# Nanobody substitutions against a DUF968 domain-containing protein

The target is a DUF968 domain-containing protein from Gammaproteobacteria.

Target sequence, possibly a single domain: MQGGKAPTAAQRRWHQWLRDQGCACCGMPAEIHHCVGSTGKHRKVWIGQDFTIPLCPRHHRHEASIDKNTAQFVTEYYGSPRDIGRRGMEKLIFAGLVAHYRRMRGELPCSAEVLAAIEDWHR

Starting nanobody, numbered sequentially along the chain: DVQLVESGGGLVQPGGSLRLSCAASGFTSSITRMGWFRQAPGKEREFIGAINVRGGITFYAVSVKGRFTISRDNSKNTLYLQMNSLRPEDTAVYYCAARVFDGGTGSDKQYWGQGTLVTVSS

All structures and changes in binding described here are predicted by computation, not measured.

1. What happens when the starting nanobody takes N52M in CDR2 and R99Y in CDR3? Result: The pair is predicted to be beneficial and becomes the running best. Binder Asn52 hydrogen-bonds to the backbone of target Ala24, whereas Met52 lies against Ala24 and Cys26. Binder Tyr99 trades arginine's salt bridge with target Glu76 for a hydrogen bond to that residue's backbone and packing against Tyr77. Elsewhere, binder Asp108 gains contact with target Tyr77, and binder Arg54 stops packing against target Gln21. Added nonpolar contact may explain the gain, but this trial cannot credit either substitution alone.

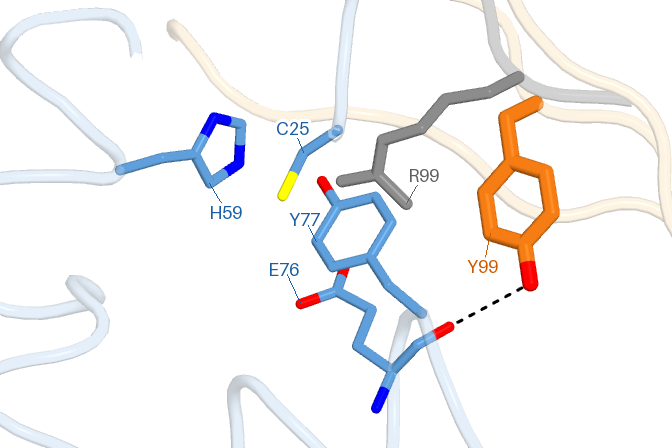
R99Y with target Cys25, His59, Glu76 and Tyr77, showing the old side chain in gray, the new one in orange and target residues in blue. Dashes in these pictures mark polar contacts in a single prediction; some don't hold up in repeat predictions, and the text doesn't count them.

2. How do I57Y and F59N, both in CDR2, affect the running best? Result: Together they are predicted to be strongly deleterious. Binder Ile57 touches target Gln21, Leu97 and His100, and tyrosine loses Gln21. Binder Phe59 covers target Leu92, Ile93 and Gly96, while asparagine reaches only Leu92. New packing between binder Thr32 and target Cys26 does not compensate. A small polar amide seems ill suited to this hydrophobic helical surface, though either substitution could be responsible.

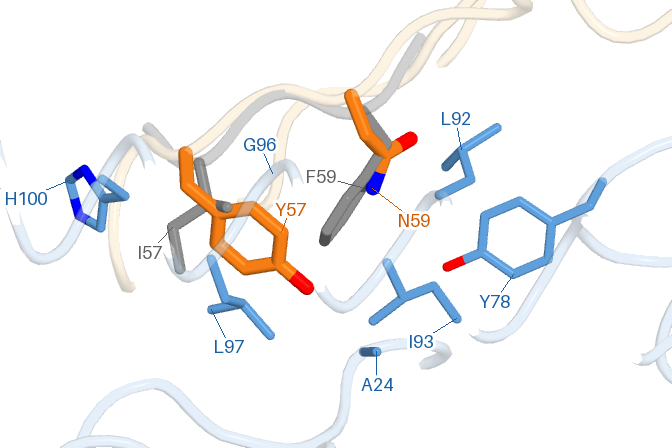
I57Y and F59N with target Ala24, Tyr78, Leu92, Ile93, Gly96, Leu97 and His100.

3. What does G106A in CDR3 do? Result: It is predicted to be neutral, and glycine stays. Both residues hydrogen-bond to target Arg58 through the binder's backbone. That bond needs no side chain, which may be why an added methyl group matters little. Binder Asp108 also comes close to the similarly charged target Glu76, with no evident net cost.

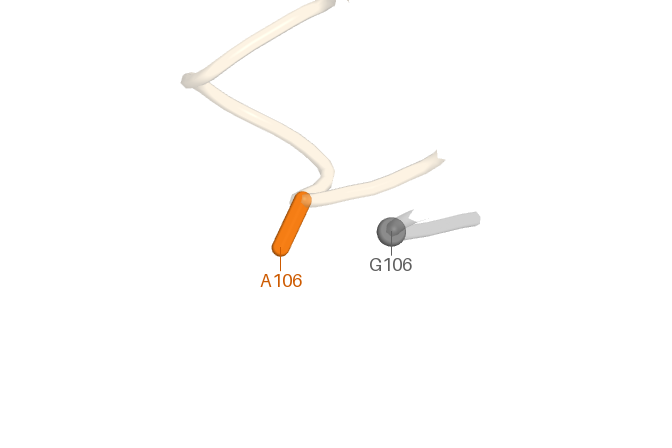
G106A, with no target residue near enough to be drawn.

4. What is the effect of R33V in CDR1? Result: The prediction is strongly deleterious. Binder Arg33 hydrogen-bonds to the backbones of target Ala24 and Tyr77 and to the Tyr78 side chain, while resting against both tyrosines. The valine variant cannot be placed reliably on the target, so its contacts are unknown. Presumably a short nonpolar side chain cannot replace arginine's reach and hydrogen-bond donors.

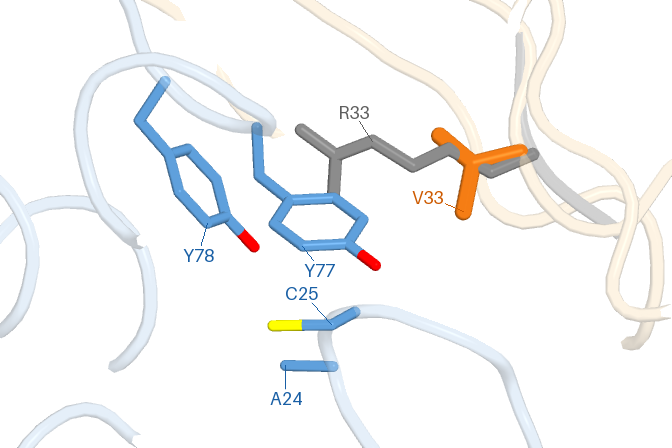
R33V, laid onto the earlier design's pose, with target Ala24, Cys25, Tyr77 and Tyr78.

5. What if Y99R restores the starting residue in CDR3 while Met52 stays? Result: This reversal is predicted to be strongly deleterious. Binder Arg99 regains its salt bridge with target Glu76, hydrogen-bonds to Tyr77 and packs against both, but lacks tyrosine's bond to the Glu76 backbone. Binder Arg33 also loses its hydrogen bonds to target Ala24 and Tyr78, and binder Asp108 its packing against Tyr77. Tyr99 therefore matters in its own right here, perhaps by supporting neighboring contacts.

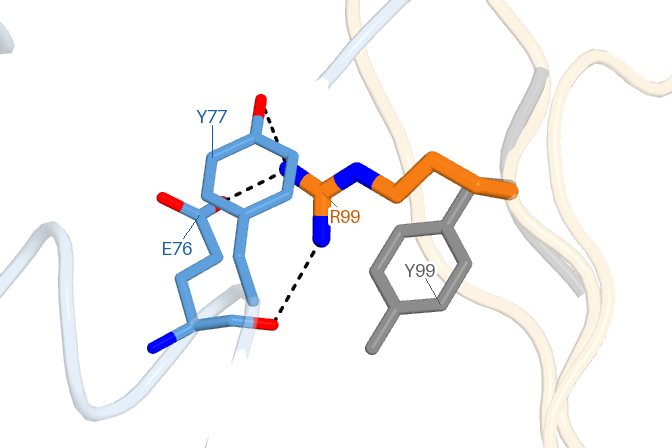
Y99R with target Glu76 and Tyr77.

6. How does the design fare with R33F in CDR1 and M52N in CDR2? Result: The combination is predicted to be strongly deleterious. No dependable model of the complex emerges. Phenylalanine cannot supply arginine's side-chain hydrogen bonds to target Ala24, Tyr77 and Tyr78, and asparagine offers less nonpolar surface than methionine to Ala24 and Cys26. Trial 4 suggests that losing binder Arg33 could suffice, so the effect of M52N is unresolved.

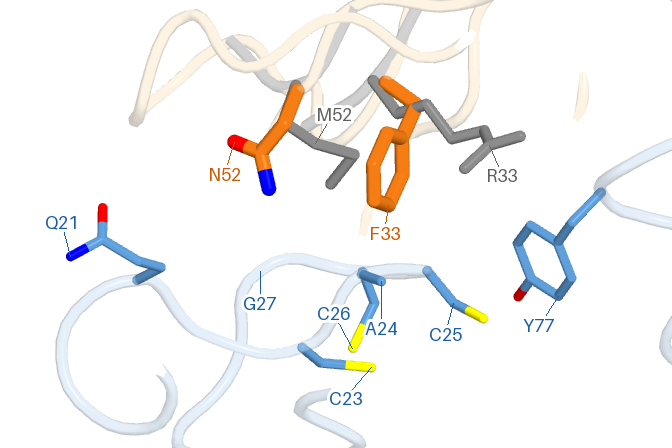
R33F and M52N, laid onto the earlier design's pose, with target Gln21, Cys23 through Gly27, and Tyr77.

7. What follows from R33W in CDR1? Result: Tryptophan is predicted to be strongly deleterious. The variant's position on the target is too uncertain to assign contacts. A large ring could in principle lie against target Tyr77 and Tyr78, as arginine does, but it cannot reproduce arginine's spread of hydrogen bonds. Bulk alone appears insufficient.

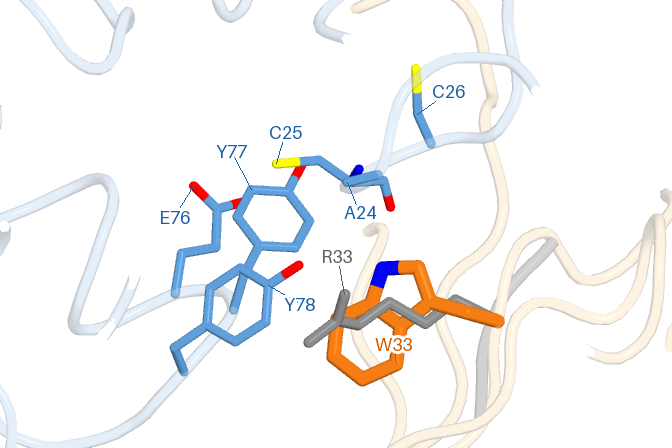
R33W, laid onto the earlier design's pose, with target Ala24, Cys25, Cys26, Glu76, Tyr77 and Tyr78.

8. What do Y99I and Q110K do together in CDR3? Result: The pair is predicted to be neutral and is not kept. Binder Ile99 still touches target Tyr77 but loses the bond to the Glu76 backbone, and binder Arg33 loses its bonds to target Ala24 and Tyr78. Binder Lys110 retains glutamine's bond to the Glu76 backbone, adding a salt bridge with Glu76 and packing against Glu76 and Tyr77. A loss and a gain may be cancelling.

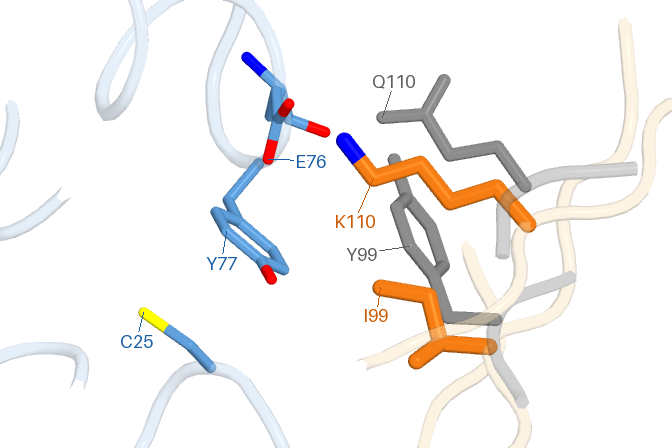
Y99I and Q110K with target Cys25, Glu76 and Tyr77.

9. What comes of reversing a CDR3 charge with D108K? Result: A strongly deleterious effect is predicted. Binder Asp108 forms a salt bridge with target Arg58, and both hydrogen-bonds to and leans against Tyr77. The lysine variant yields no trustworthy arrangement of the two proteins. Placing a longer, positive side chain near Arg58 plausibly turns attraction into repulsion.

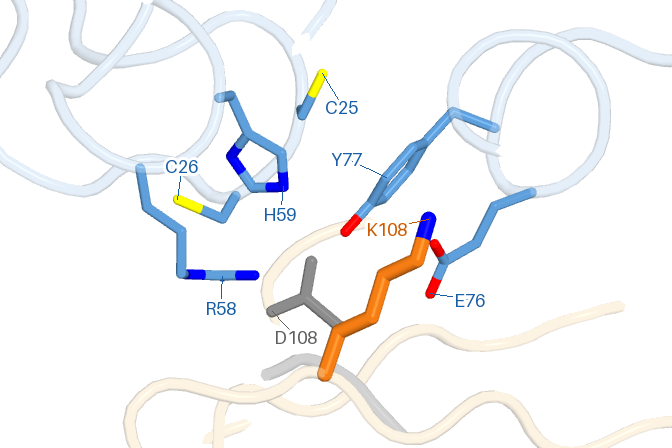
D108K, laid onto the earlier design's pose, with target Cys25, Cys26, Arg58, His59, Glu76 and Tyr77.

10. How does Y99Q in CDR3 compare with the running best? Result: It is predicted to be deleterious. Glutamine keeps contact with target Tyr77 but not the hydrogen bond to the Glu76 backbone. Binder Arg33 again loses its bonds to target Ala24 and Tyr78. Arginine, isoleucine and glutamine at binder position 99 all share these losses, suggesting that tyrosine helps hold Arg33 in place.

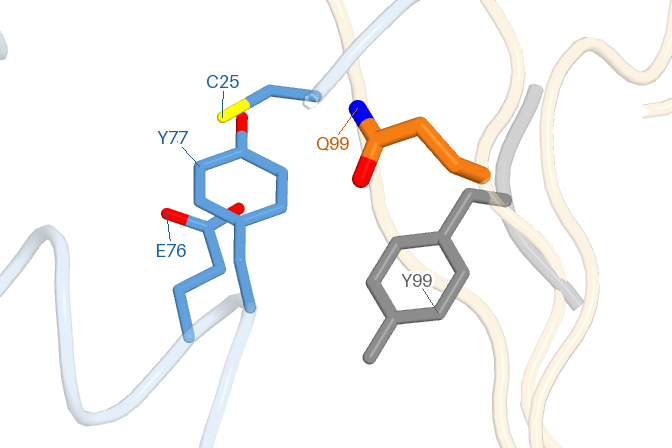
Y99Q with target Cys25, Glu76 and Tyr77.

11. What happens with T32W in CDR1? Result: The substitution is predicted to be strongly deleterious. Binder Thr32 only grazes target Cys26, whereas tryptophan presses against Cys25, Cys26 and Tyr77. That added packing does not explain the outcome. Binder Glu44, in the framework, also comes near the negatively charged target Asp83, so the large ring may shift how the nanobody sits.

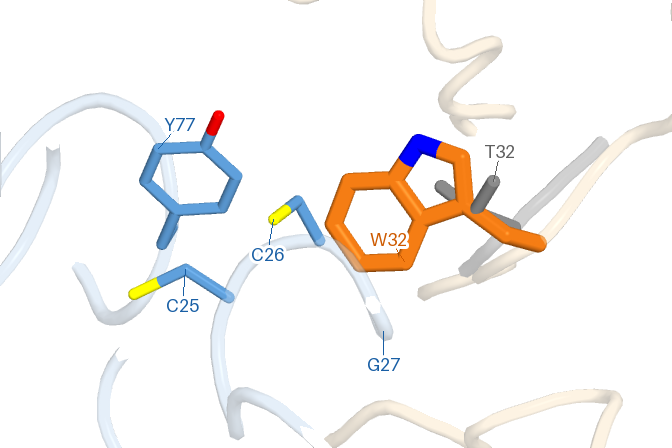
T32W with target Cys25, Cys26, Gly27 and Tyr77.

12. What is the effect of Q110H in CDR3? Result: The predicted effect is neutral, and the running best is unchanged. Binder Gln110 hydrogen-bonds to the backbone of target Glu76, while histidine bonds to its side chain and rests against it. Histidine is mostly uncharged at neutral pH, so this probably exchanges one polar contact for another of similar value.

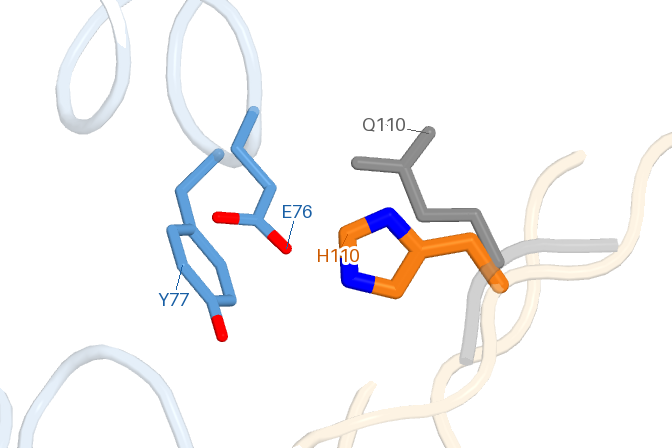
Q110H with target Glu76 and Tyr77.

13. What does Q110K in CDR3 do on its own? Result: Lysine is predicted to be beneficial and joins the running best. It preserves glutamine's hydrogen bond to the backbone of target Glu76 and adds a salt bridge to the acidic side chain. The complementary charge is the likely advantage over glutamine and histidine. This also supports the reading that Y99I offsets a gain in trial 8.

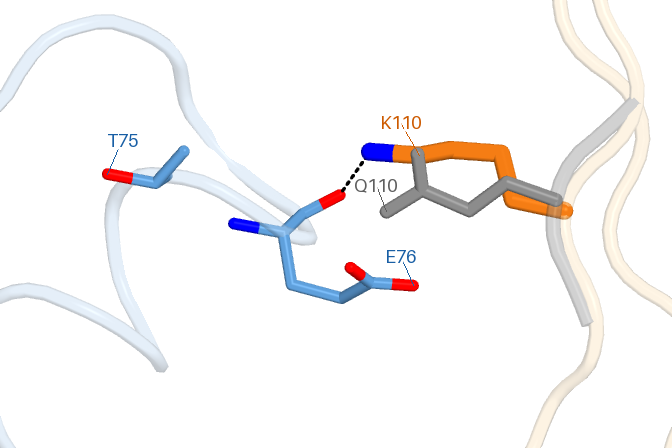
Q110K with target Thr75 and Glu76.

14. How does the design respond to G55N in CDR2? Result: The change is predicted to be beneficial and is carried forward. Binder Gly55 uses its backbone to hydrogen-bond to target His100. Asn55 instead bonds to both the backbone and the side chain of target Gln21. An amide can donate and accept hydrogen bonds, which probably suits this polar spot well enough to outweigh the lost contact.

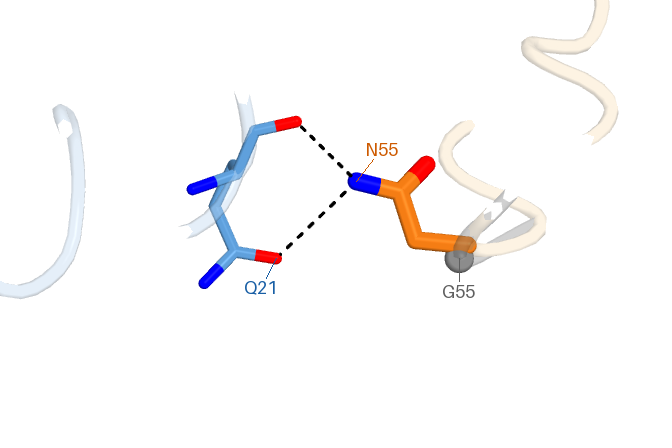
G55N with target Gln21.

15. With Lys110 and Asn55 now in the binder, what does R33L in CDR1 do? Result: It is predicted to be strongly deleterious. Arginine's hydrogen bonds disappear, and leucine merely brushes target Ala24, Cys25, Tyr77 and Tyr78. Binder Met52 loses its packing against target Cys26. Binder Thr32 gains packing there, and binder Asp108 gains a hydrogen bond to target His59, but these do not compensate. Position 33 again appears to need both length and hydrogen-bond donors.

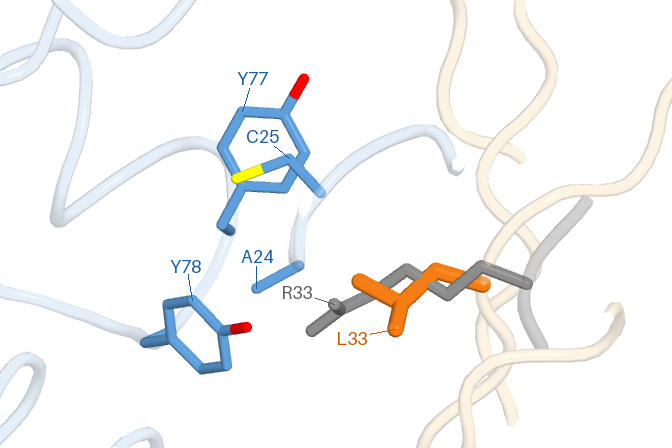
R33L with target Ala24, Cys25, Tyr77 and Tyr78.

16. What if R33T in CDR1 is combined with K110G in CDR3? Result: The prediction for the pair is strongly deleterious. The complex cannot be modelled with confidence. Threonine is polar but probably too short to span target Ala24, Tyr77 and Tyr78 as arginine does, and glycine cannot form lysine's salt bridge with Glu76. Both losses may contribute, in unknown shares.

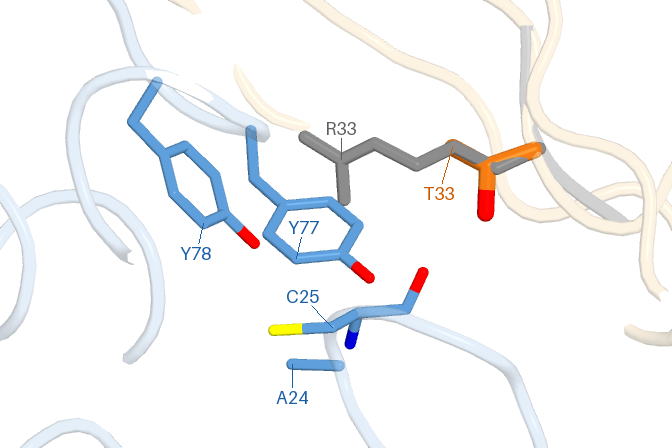
R33T, laid onto the earlier design's pose, with target Ala24, Cys25, Tyr77 and Tyr78.

17. How do I57L in CDR2 and T105Y in CDR3 fare together? Result: They are predicted to be deleterious and are not kept. Binder Leu57 retains isoleucine's contacts with target Leu97 and His100 but loses Gln21, as tyrosine does in trial 2. Neither residue at binder position 105 touches the target consistently. Isoleucine's branching may fit better, although an effect of Tyr105 on the loop's shape cannot be excluded.

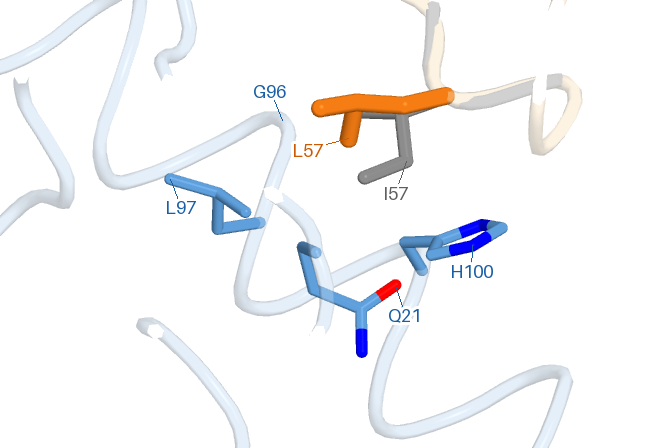
I57L with target Gln21, Gly96, Leu97 and His100.

The best design overall comes from trial 14 and carries N52M, G55N, R99Y and Q110K. Together these substitutions are predicted to be strongly beneficial relative to the start, and the interface is modelled with confidence.

Final sequence: DVQLVESGGGLVQPGGSLRLSCAASGFTSSITRMGWFRQAPGKEREFIGAIMVRNGITFYAVSVKGRFTISRDNSKNTLYLQMNSLRPEDTAVYYCAAYVFDGGTGSDKKYWGQGTLVTVSS

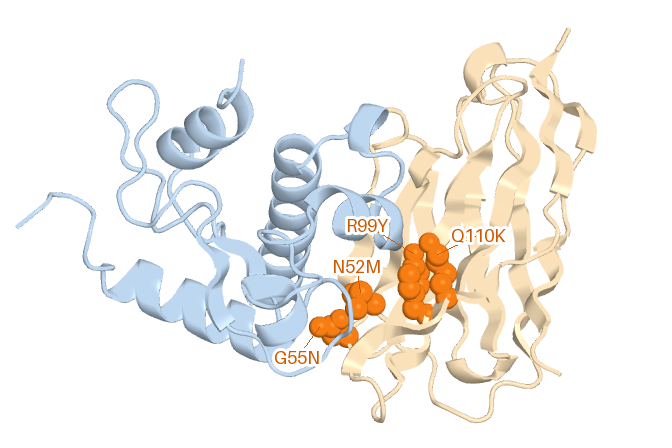
The whole final complex, with the target in pale blue, the binder in pale orange and side chains that differ from the start as orange spheres.

The predictions favor a binder built around Arg33, whose long side chain links the backbone of target Ala24 to Tyr77 and Tyr78. They prefer tyrosine at binder position 99, where it packs against target Tyr77 and bonds to the Glu76 backbone, and a positive lysine at 110 to pair with Glu76. At binder position 108 they prefer aspartate to lysine. It contacts target Tyr77 in the final design and also pairs with Arg58 in earlier ones.

In CDR2, the favored design presents a small amide, Asn55, to target Gln21, and nonpolar Ile57 and Phe59 to the target helix bearing Leu92 through His100. Binder Met52 covers target Ala24 and Cys26, though positions 52, 57 and 59 are never varied alone. Other binder contacts go untested: Glu44 with target Ser80 and Arg82, Phe47 with Tyr78 and Leu92, Arg54 with Gln21, and Phe101 with Met28.

The predictions argue against replacing binder Arg33 or Tyr99, putting a positive lysine at 108 or a bulky tryptophan at 32, and thinning the packing of Ile57 and Phe59. The changes they favor leave the hydrogen bonds of Arg33 intact while adding complementary contacts elsewhere.